Designing a minibinder for a gamma-glutamylcyclotransferase

The target is gamma-glutamylcyclotransferase from Pseudalkalibacillus caeni, or possibly one domain of it.

Target sequence: MLSDRIPFFIYGSLRKSFENHDAYLKGKIDKEIPAEIKGTLYEVKDEYYPCLVKGKGIVIGEVVYPAEGHYNQVLKMLDQLEDYDCNNPENSLYIREKVEVETSGPERVTAWTYYWNNQLPIGVKVESGDWKKHREK

Starting minibinder: SLREFLRRARREAEDRLEEYARGRGGDEEAAREAGRLVRRIQRAFGSFRFGSPEARDAFLELAEATAESDPVPSLEELLRQVELIDRMLEHLD

The predicted pose of the binder on its target:
């Protein structure tokens, strides 16, 4: 299990230029690569953070690779931030699932990401699929 | 506004903390709800970039404190987390 560490695809407040990047990832990752996945991005209704829904759109983000010795810490911290309980996934705010990620490189990458679990209503669609651009408006 | 959102969530977390304290730490649901509200604050605050070093330092401490706590935090853990949130909010203005 630990020998098969896969990276994380991030699309929201964990991306660079947001405070959660510094709080949870800074100093704990080896590399960060621009990336995209299939899906649709929304605001969570009446909240200040996004949610990812499966769909036909394009979602812009990064693949982050935890540094050696930090993988389990990053996994635990992100699961907690996103309220993912692997022992009770049906009541989690987000669910951690594998996703195929496209990068500028030739190889396909499988990563963990956090999908919305419909515990709260969704809001405005992020038409660009890019949370950074959405927040700059 | 974000400030109003955060202050409201903080008051709700305080309410759940008071319920937990009245139950002498036995009201597991109140503790769980308080924890969820703290993480809601983290998700919202963490979706911005603030210039205040004091607010950022408190937020970084909060991230570490919550990362080490159980999903059902103890009364002592929640008191610390709320205190850190108060310091964050004090320096947003």
């Amino acid at each position: 299990m630990l020998s098969d560490r896969i990276p994380f695809f991030i699309y929201g407040s964990l991306r660079k230029s947001f405070e959660n990047h510094d709080a949870y990832l800074k100093g704990k990752i080896d590399k960060e690569i621009p990336a995209e996945i299939k899906g649709t991005l929304y605001e969570v209704k009446d909240e200040y953070y996004p949610c990812l829904v499966k769909g036909k759109g394009i979602v812009i983000g990064e693949v982050v690779y935890p540094a050696e010795g930090h993988y389990n810490q990053v996994l635990k911290m992100l699961d907690q931030l996103e309220d993912y309980d692997c022992n009770n996934p049906e009541n989690s705010l987000y669910i951690r699932e594998k996703v195929e990620v496209e990068t500028s490189g030739p190889e396909r990458v499988t990563a963990w990401t956090y999908y919305w679990n419909n515990q709260l209503p969704i809001g405005v669609k992020v038409e660009s699929g890019d949370w950074k651009k959405h927040r700059e408006k | 506004s974000l400030r109003e959102f955060l202050r409201r969530a903080r008051r709700e977390a305080e309410d759940r903390l008071e319920e937990y304290a009245r139950g002498r730490g036995g009201d597991e649901e109140a503790a769980r709800e308080a924890g969820r509200l703290v993480r809601r604050i983290q998700r919202a605050f963490g979706s911005f970039r603030f210039g205040s070093p004091e607010a950022r330092d408190a937020f970084l401490e909060l991230a570490e404190a919550t990362a080490e706590s159980d999903p059902v935090p103890s009364l002592e853990e929640l008191l610390r987390q709320v205190e850190l949130i108060d310091r964050m909010l004090e320096h947003l203005d």

Every structure, and every gain, loss or tie described here, was computed rather than measured.

The first variant combined p.Phe5Tyr, p.Ser47Glu, p.Phe48Tyr and p.Ala67His — predicted call: far worse than the starting design. The binder's new Glu47 formed a salt bridge with target Arg135, and its Tyr5 and His67 added hydrogen bonds. At binder position 48, however, tyrosine lost phenylalanine's packing against target Tyr48 and Arg135 and its backbone hydrogen bond to target Glu19. Disturbing this loop may have outweighed the gains.

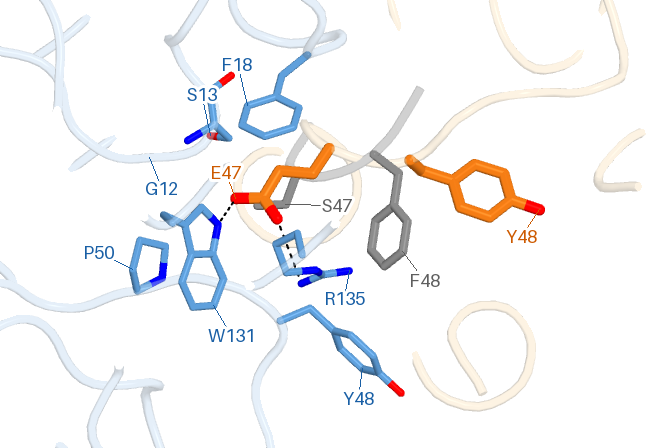
Binder changes p.Ser47Glu and p.Phe48Tyr, with old side chains in gray, new ones in orange, and target residues including Phe18, Trp131 and Arg135 in blue. Throughout, dashed lines are the polar contacts of just the one model drawn; the text goes by what most predictions agree on, which may be fewer bonds.

The effect of p.Arg36Gln with p.Ser69Gln on predicted binding was about neutral. Binder residue 36 only grazed target Asp83 before and after, while Gln69 gained a backbone hydrogen bond to target Gln80. Both positions seemed peripheral, and the starting design was kept.

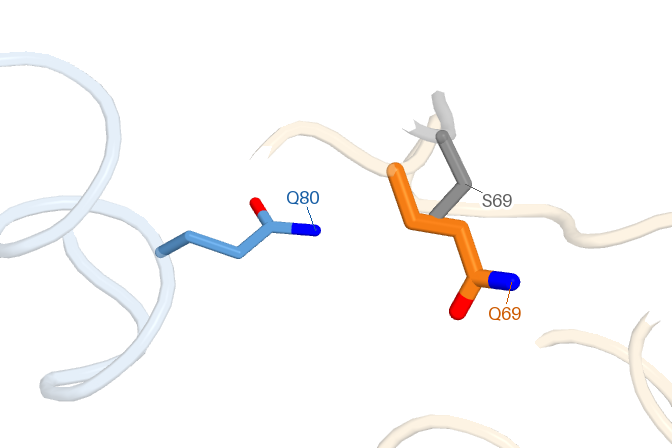
Binder change p.Ser69Gln beside target Gln80.

For modelled binding to the target, the set p.Arg39Val, p.Arg40Phe and p.Ala63Ser was strongly detrimental. The variant could not be placed reliably, so its contacts were unknown. The binder's two arginines had formed salt bridges with target Asp83 and Glu47, which uncharged replacements cannot do, and its Ala63 had rested on target Tyr24. Any of the three changes could have been responsible.

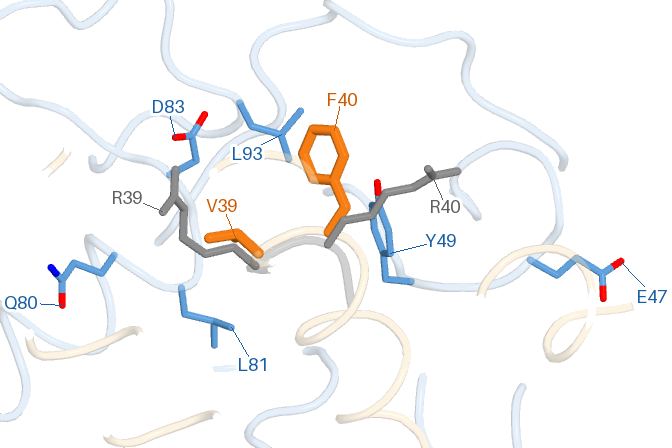
Binder changes p.Arg39Val and p.Arg40Phe, with target Glu47, Gln80 and Asp83.

The predicted interaction between the target and the variant carrying p.Leu2Lys, p.Arg39Tyr, p.Arg43Lys and p.Phe50Leu suffered greatly. The binder's Lys2 lost leucine's hold on target Tyr48, and Leu50 scarcely reached target Glu19. Its Lys43 paired with target Glu82 but lacked arginine's hydrogen bond to the backbone of target Leu81, and both salt bridges to target Asp83 disappeared. The losses were too widespread to blame on one change.

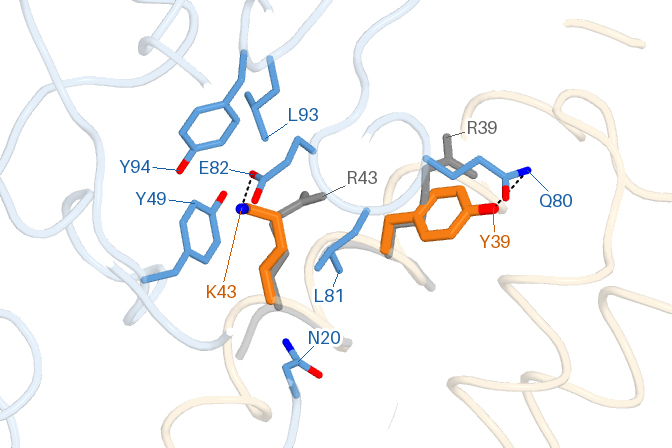
Binder changes p.Arg43Lys and p.Arg39Tyr, with target Tyr49, Gln80, Leu81 and Glu82.

Next came p.Phe5Met, p.Phe50Tyr, p.Phe59Ser and p.Ala63Ile — computed call: far worse. The binder's Met5 still packed against target Glu47 and Tyr48, and Ile63 added contact with target Ala23. But its Ser59 was too short to cover target Glu19, Asn20 and Ala23 as phenylalanine had, and Tyr50 lost the backbone hydrogen bond to Glu19. A looser grip on this short target helix was a plausible cause.

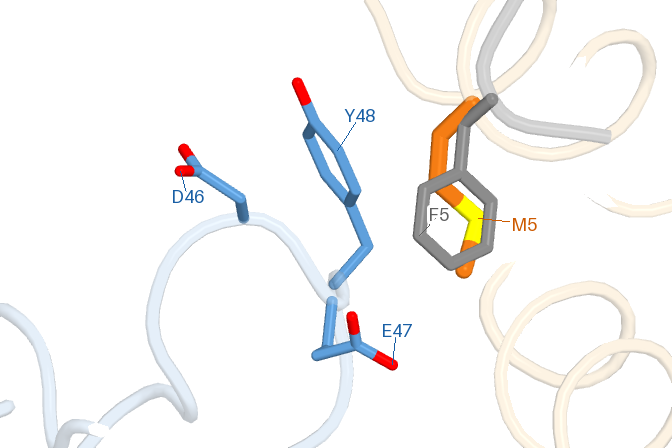
Binder change p.Phe5Met beside target Asp46, Glu47 and Tyr48.

The effect of p.Phe5Leu, p.Arg43His and p.Ala67Arg on computed binding was roughly neutral, and they were not kept. The binder's His43 preserved packing against target Tyr49 and Leu81 and the hydrogen bond to Leu81's backbone, while its Arg36 took over the salt bridge to target Asp83. Leu5 gave up most of phenylalanine's contacts, and Arg67 reached target Tyr24 but sat near the like charge of target Lys28. Gains and losses may have cancelled.

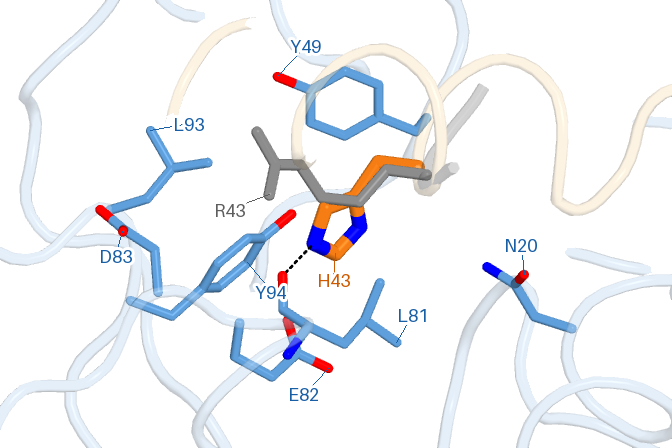
Binder change p.Arg43His among target Tyr49, Leu81, Glu82 and Tyr94.

For predicted binding, the combination of p.Gln42Arg, p.Arg49Tyr, p.Arg56Lys and p.Asp70Tyr was highly detrimental. No trustworthy arrangement of the complex emerged. Previously, the binder's Gln42 had hydrogen-bonded to target Tyr24, its Arg49 had paired with target Glu19 and Asp22, and its Arg56 with Glu19. Less positive charge facing that acidic patch might have mattered, as might a long, charged residue at binder position 42.

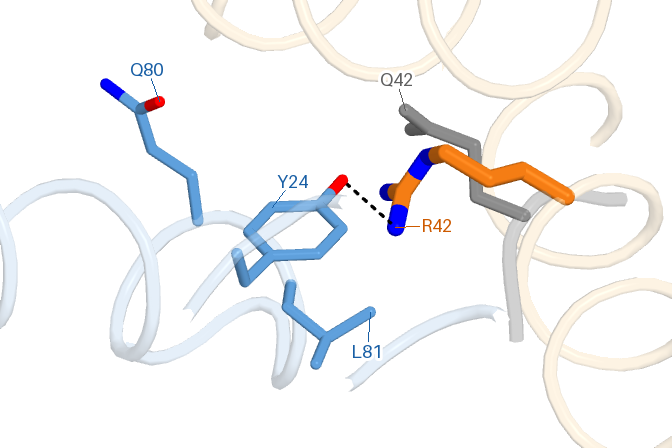
Binder change p.Gln42Arg, with target Tyr24, Gln80 and Leu81.

The modelled interaction between the target and the p.Gln42Glu, p.Gly46Leu and p.Ala67Lys variant suffered badly. The binder's Gly46 had made backbone-to-backbone hydrogen bonds with target Glu19 and Asn20, a close approach that suits a residue with no side chain. Leu46 added packing but lost the bond to Glu19. The binder's Glu42 kept a hydrogen bond to target Tyr24 while placing a charge against target Leu81, and Lys67 lost contact with target Met77.

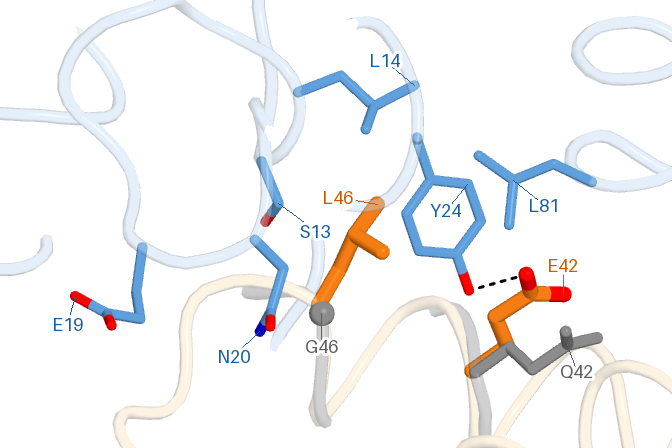
Binder changes p.Gly46Leu and p.Gln42Glu, with target Glu19, Asn20, Tyr24 and Leu81.

The following variant carried p.Phe5Lys, p.Arg49Lys and p.Phe59Met — predicted call: much worse. The binder's Lys49 kept the salt bridge to target Asp22 but lost the one to Glu19, along with hydrogen bonds to the target backbone at Ser17 and Phe18. Lysine has the charge of arginine without its broad fan of hydrogen-bond donors. The binder's Lys5 and Met59 also packed against fewer target residues than the rings they replaced.

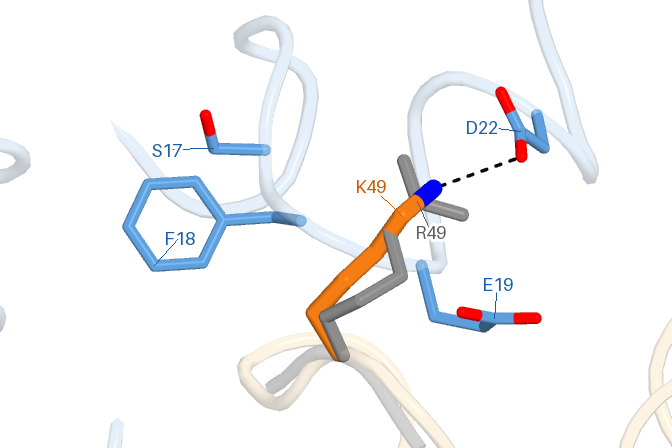
Binder change p.Arg49Lys, with target Ser17, Phe18, Glu19 and Asp22.

The effect of p.Leu2Tyr, p.Phe5Trp and p.Phe59Tyr on predicted binding was favorable, and this variant became the best design so far. The binder's Tyr2 stayed against target Tyr48 and hydrogen-bonded to target Arg135. Its Trp5 kept phenylalanine's packing and bonded to the backbone of target Asp46, while its Tyr59 lay against target Glu19 and bonded to Asn20. Each ring offered both a packing surface and a polar group, which probably suited these partly polar sites, though no single change could be credited.

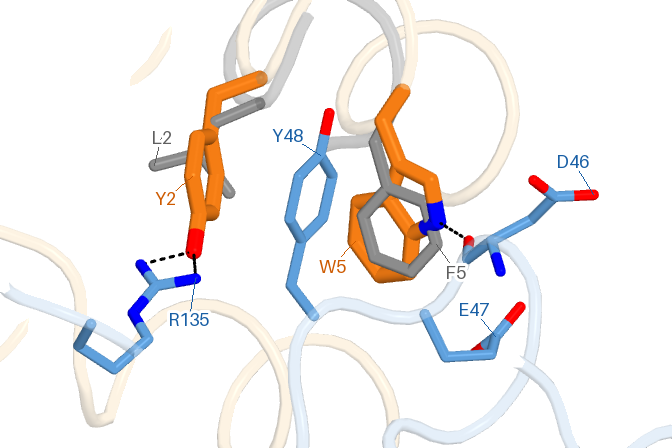
Binder changes p.Phe5Trp and p.Leu2Tyr, with target Asp46, Glu47, Tyr48 and Arg135.

For computed binding to the target, p.Ser47Ala with p.Leu79Glu was very detrimental relative to that new design. The binder's Ser47 had by then been packing against target Phe18 and Arg135 and hydrogen-bonding to target Trp131. Alanine, lacking the hydroxyl, made only glancing contacts, and the binder's Tyr2 lost its bond to Arg135. Binder residue 79 had no lasting target contact in either form, though a charge there could have unsettled the fold.

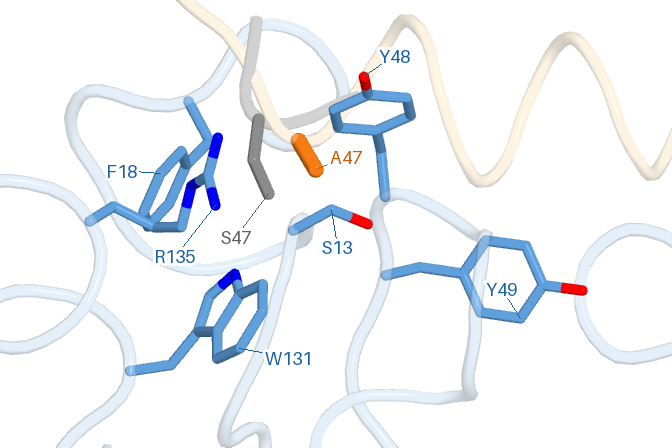
Binder change p.Ser47Ala, with target Phe18, Trp131 and Arg135.

The predicted interaction between the target and the p.Phe48Gln, p.Phe50Arg and p.Ala63Phe variant suffered severely. All three gained contacts: binder Gln48 with target Glu19 and Arg135, Arg50 with target Asp22, and Phe63 with target Ala23 and Met77. Yet binder residue 50 stopped packing against Glu19, and the binder's Ser47 lost target Phe18 and Trp131. Replacing both phenylalanines may have reshaped the loop.

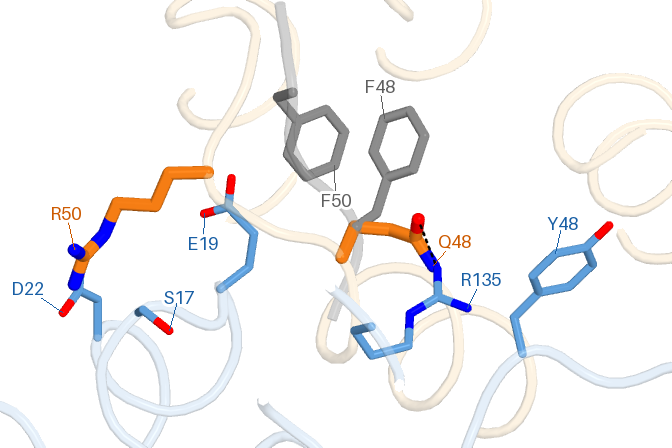
Binder changes p.Phe48Gln and p.Phe50Arg, with target Glu19, Asp22 and Arg135.

Then came p.Ala13Val with p.Gln42Leu — modelled call: better, and both were carried forward. The binder's Leu42 kept the backbone hydrogen bond to target Asn20 and gave up the bond to target Tyr24, while residue 13 stayed out of steady contact with the target. The contacts did not explain the gain. Leucine might simply have suited the largely nonpolar surroundings of target Tyr24 and Leu81.

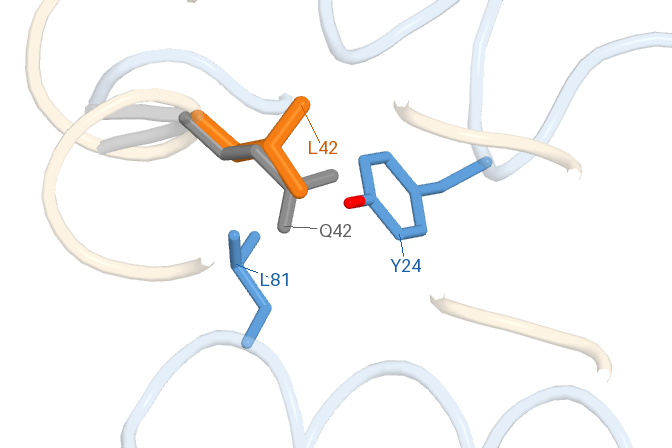
Binder change p.Gln42Leu beside target Tyr24 and Leu81.

The effect of p.Arg39Ala, p.Thr66Ala, p.Ala67Ile and p.Asp70Gly on computed binding was favorable, and all four joined the best design so far. The binder's Ile67 packed against target Tyr24 as well as Met77, a good chemical match for a hydrophobic side chain. Its Ala66 and Gly70 made backbone hydrogen bonds to target Gln80, and its Pro71 packed there too, perhaps because smaller side chains allowed a closer approach. Ala39 made little contact, and the binder's Arg36 replaced Arg43 as the salt-bridge partner of target Asp83.

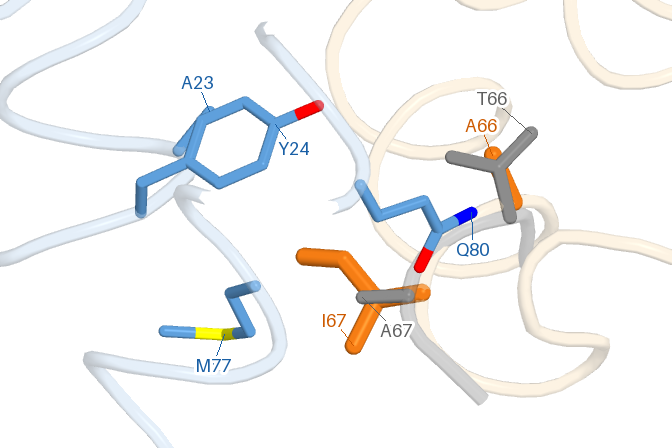
Binder changes p.Ala67Ile and p.Thr66Ala, with target Tyr24, Met77 and Gln80.

For predicted binding, the trio p.Ala63Pro, p.Ala66Leu and p.Pro71Arg was sharply detrimental. None of the new residues held a steady target contact, so binder positions 66 and 71 lost target Gln80, and the binder's Ile67 slipped off target Tyr24. Proline cannot donate the backbone hydrogen bond a helix needs, so Pro63 may have distorted the binder's third helix.

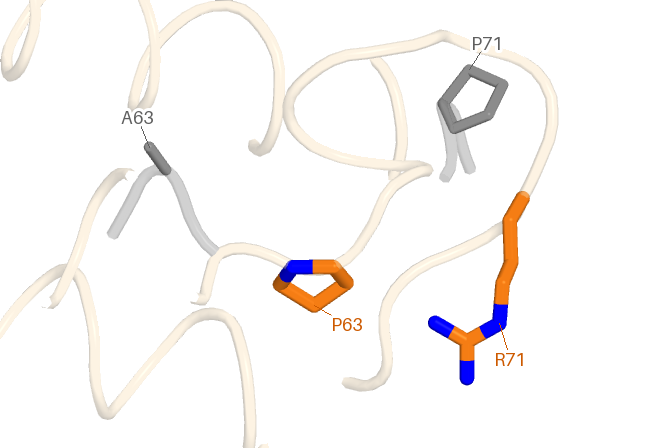
Binder changes p.Pro71Arg and p.Ala63Pro, with the old binder laid onto the new pose and no target residue near enough to draw.

The computed interaction between the target and the p.Arg36Leu, p.Ser47Glu and p.Arg49His variant suffered heavily. The binder's Leu36 still touched target Asp83 but could not form a salt bridge, and its Gly70 and Pro71 lost target Gln80. Binder residue 49 had little contact before or after. Its Glu47 kept the bond to target Trp131 and paired with target Arg135, but as in the first variant, that pairing did not rescue the design.

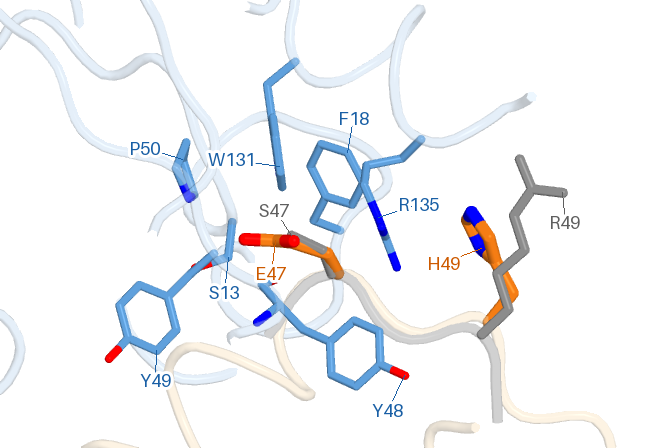
Binder changes p.Ser47Glu and p.Arg49His, with target Phe18, Trp131 and Arg135.

The best design overall carried p.Leu2Tyr, p.Phe5Trp, p.Ala13Val, p.Arg39Ala, p.Gln42Leu, p.Phe59Tyr, p.Thr66Ala, p.Ala67Ile and p.Asp70Gly. It was predicted to bind far better than the starting design, with a confidently modelled interface.

Final sequence: SYREWLRRARREVEDRLEEYARGRGGDEEAAREAGRLVARILRAFGSFRFGSPEARDAYLELAEAAIESGPVPSLEELLRQVELIDRMLEHLD

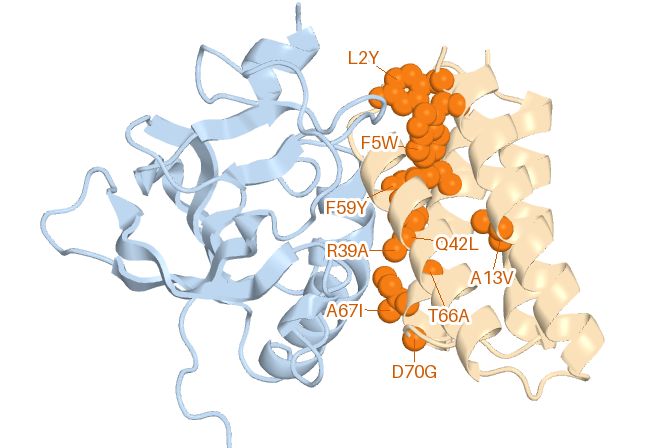
The whole final complex, with the target in pale blue, the binder in pale orange and side chains that differ from the start as orange spheres.

Because changes always came in groups, the preferences at single positions remained inferences. The predictions favored aromatic side chains able to hydrogen-bond at binder positions 2 and 5, around target Tyr48, and at 59, against target Glu19 and Asn20. They favored leucine at binder position 42, isoleucine at 67 against target Tyr24 and Met77, and small residues at 39, 66 and 70 near target Gln80. Binder arginines at 36, 40 and 56 met the target's acidic Asp83, Glu47, Glu19 and Asp22, while the binder's Arg43 packed against target Tyr49 and Leu81, where histidine also seemed tolerable.

The predictions also favored keeping the binder's Gly46, for backbone bonding to target Glu19 and Asn20, and its Ser47, for target Trp131. Every variant that altered binder positions 46 to 50 or replaced Ala63 fared far worse, as did those with a charge at 42 or no ring at 59, so these were the changes to avoid, even when they offered a new salt bridge.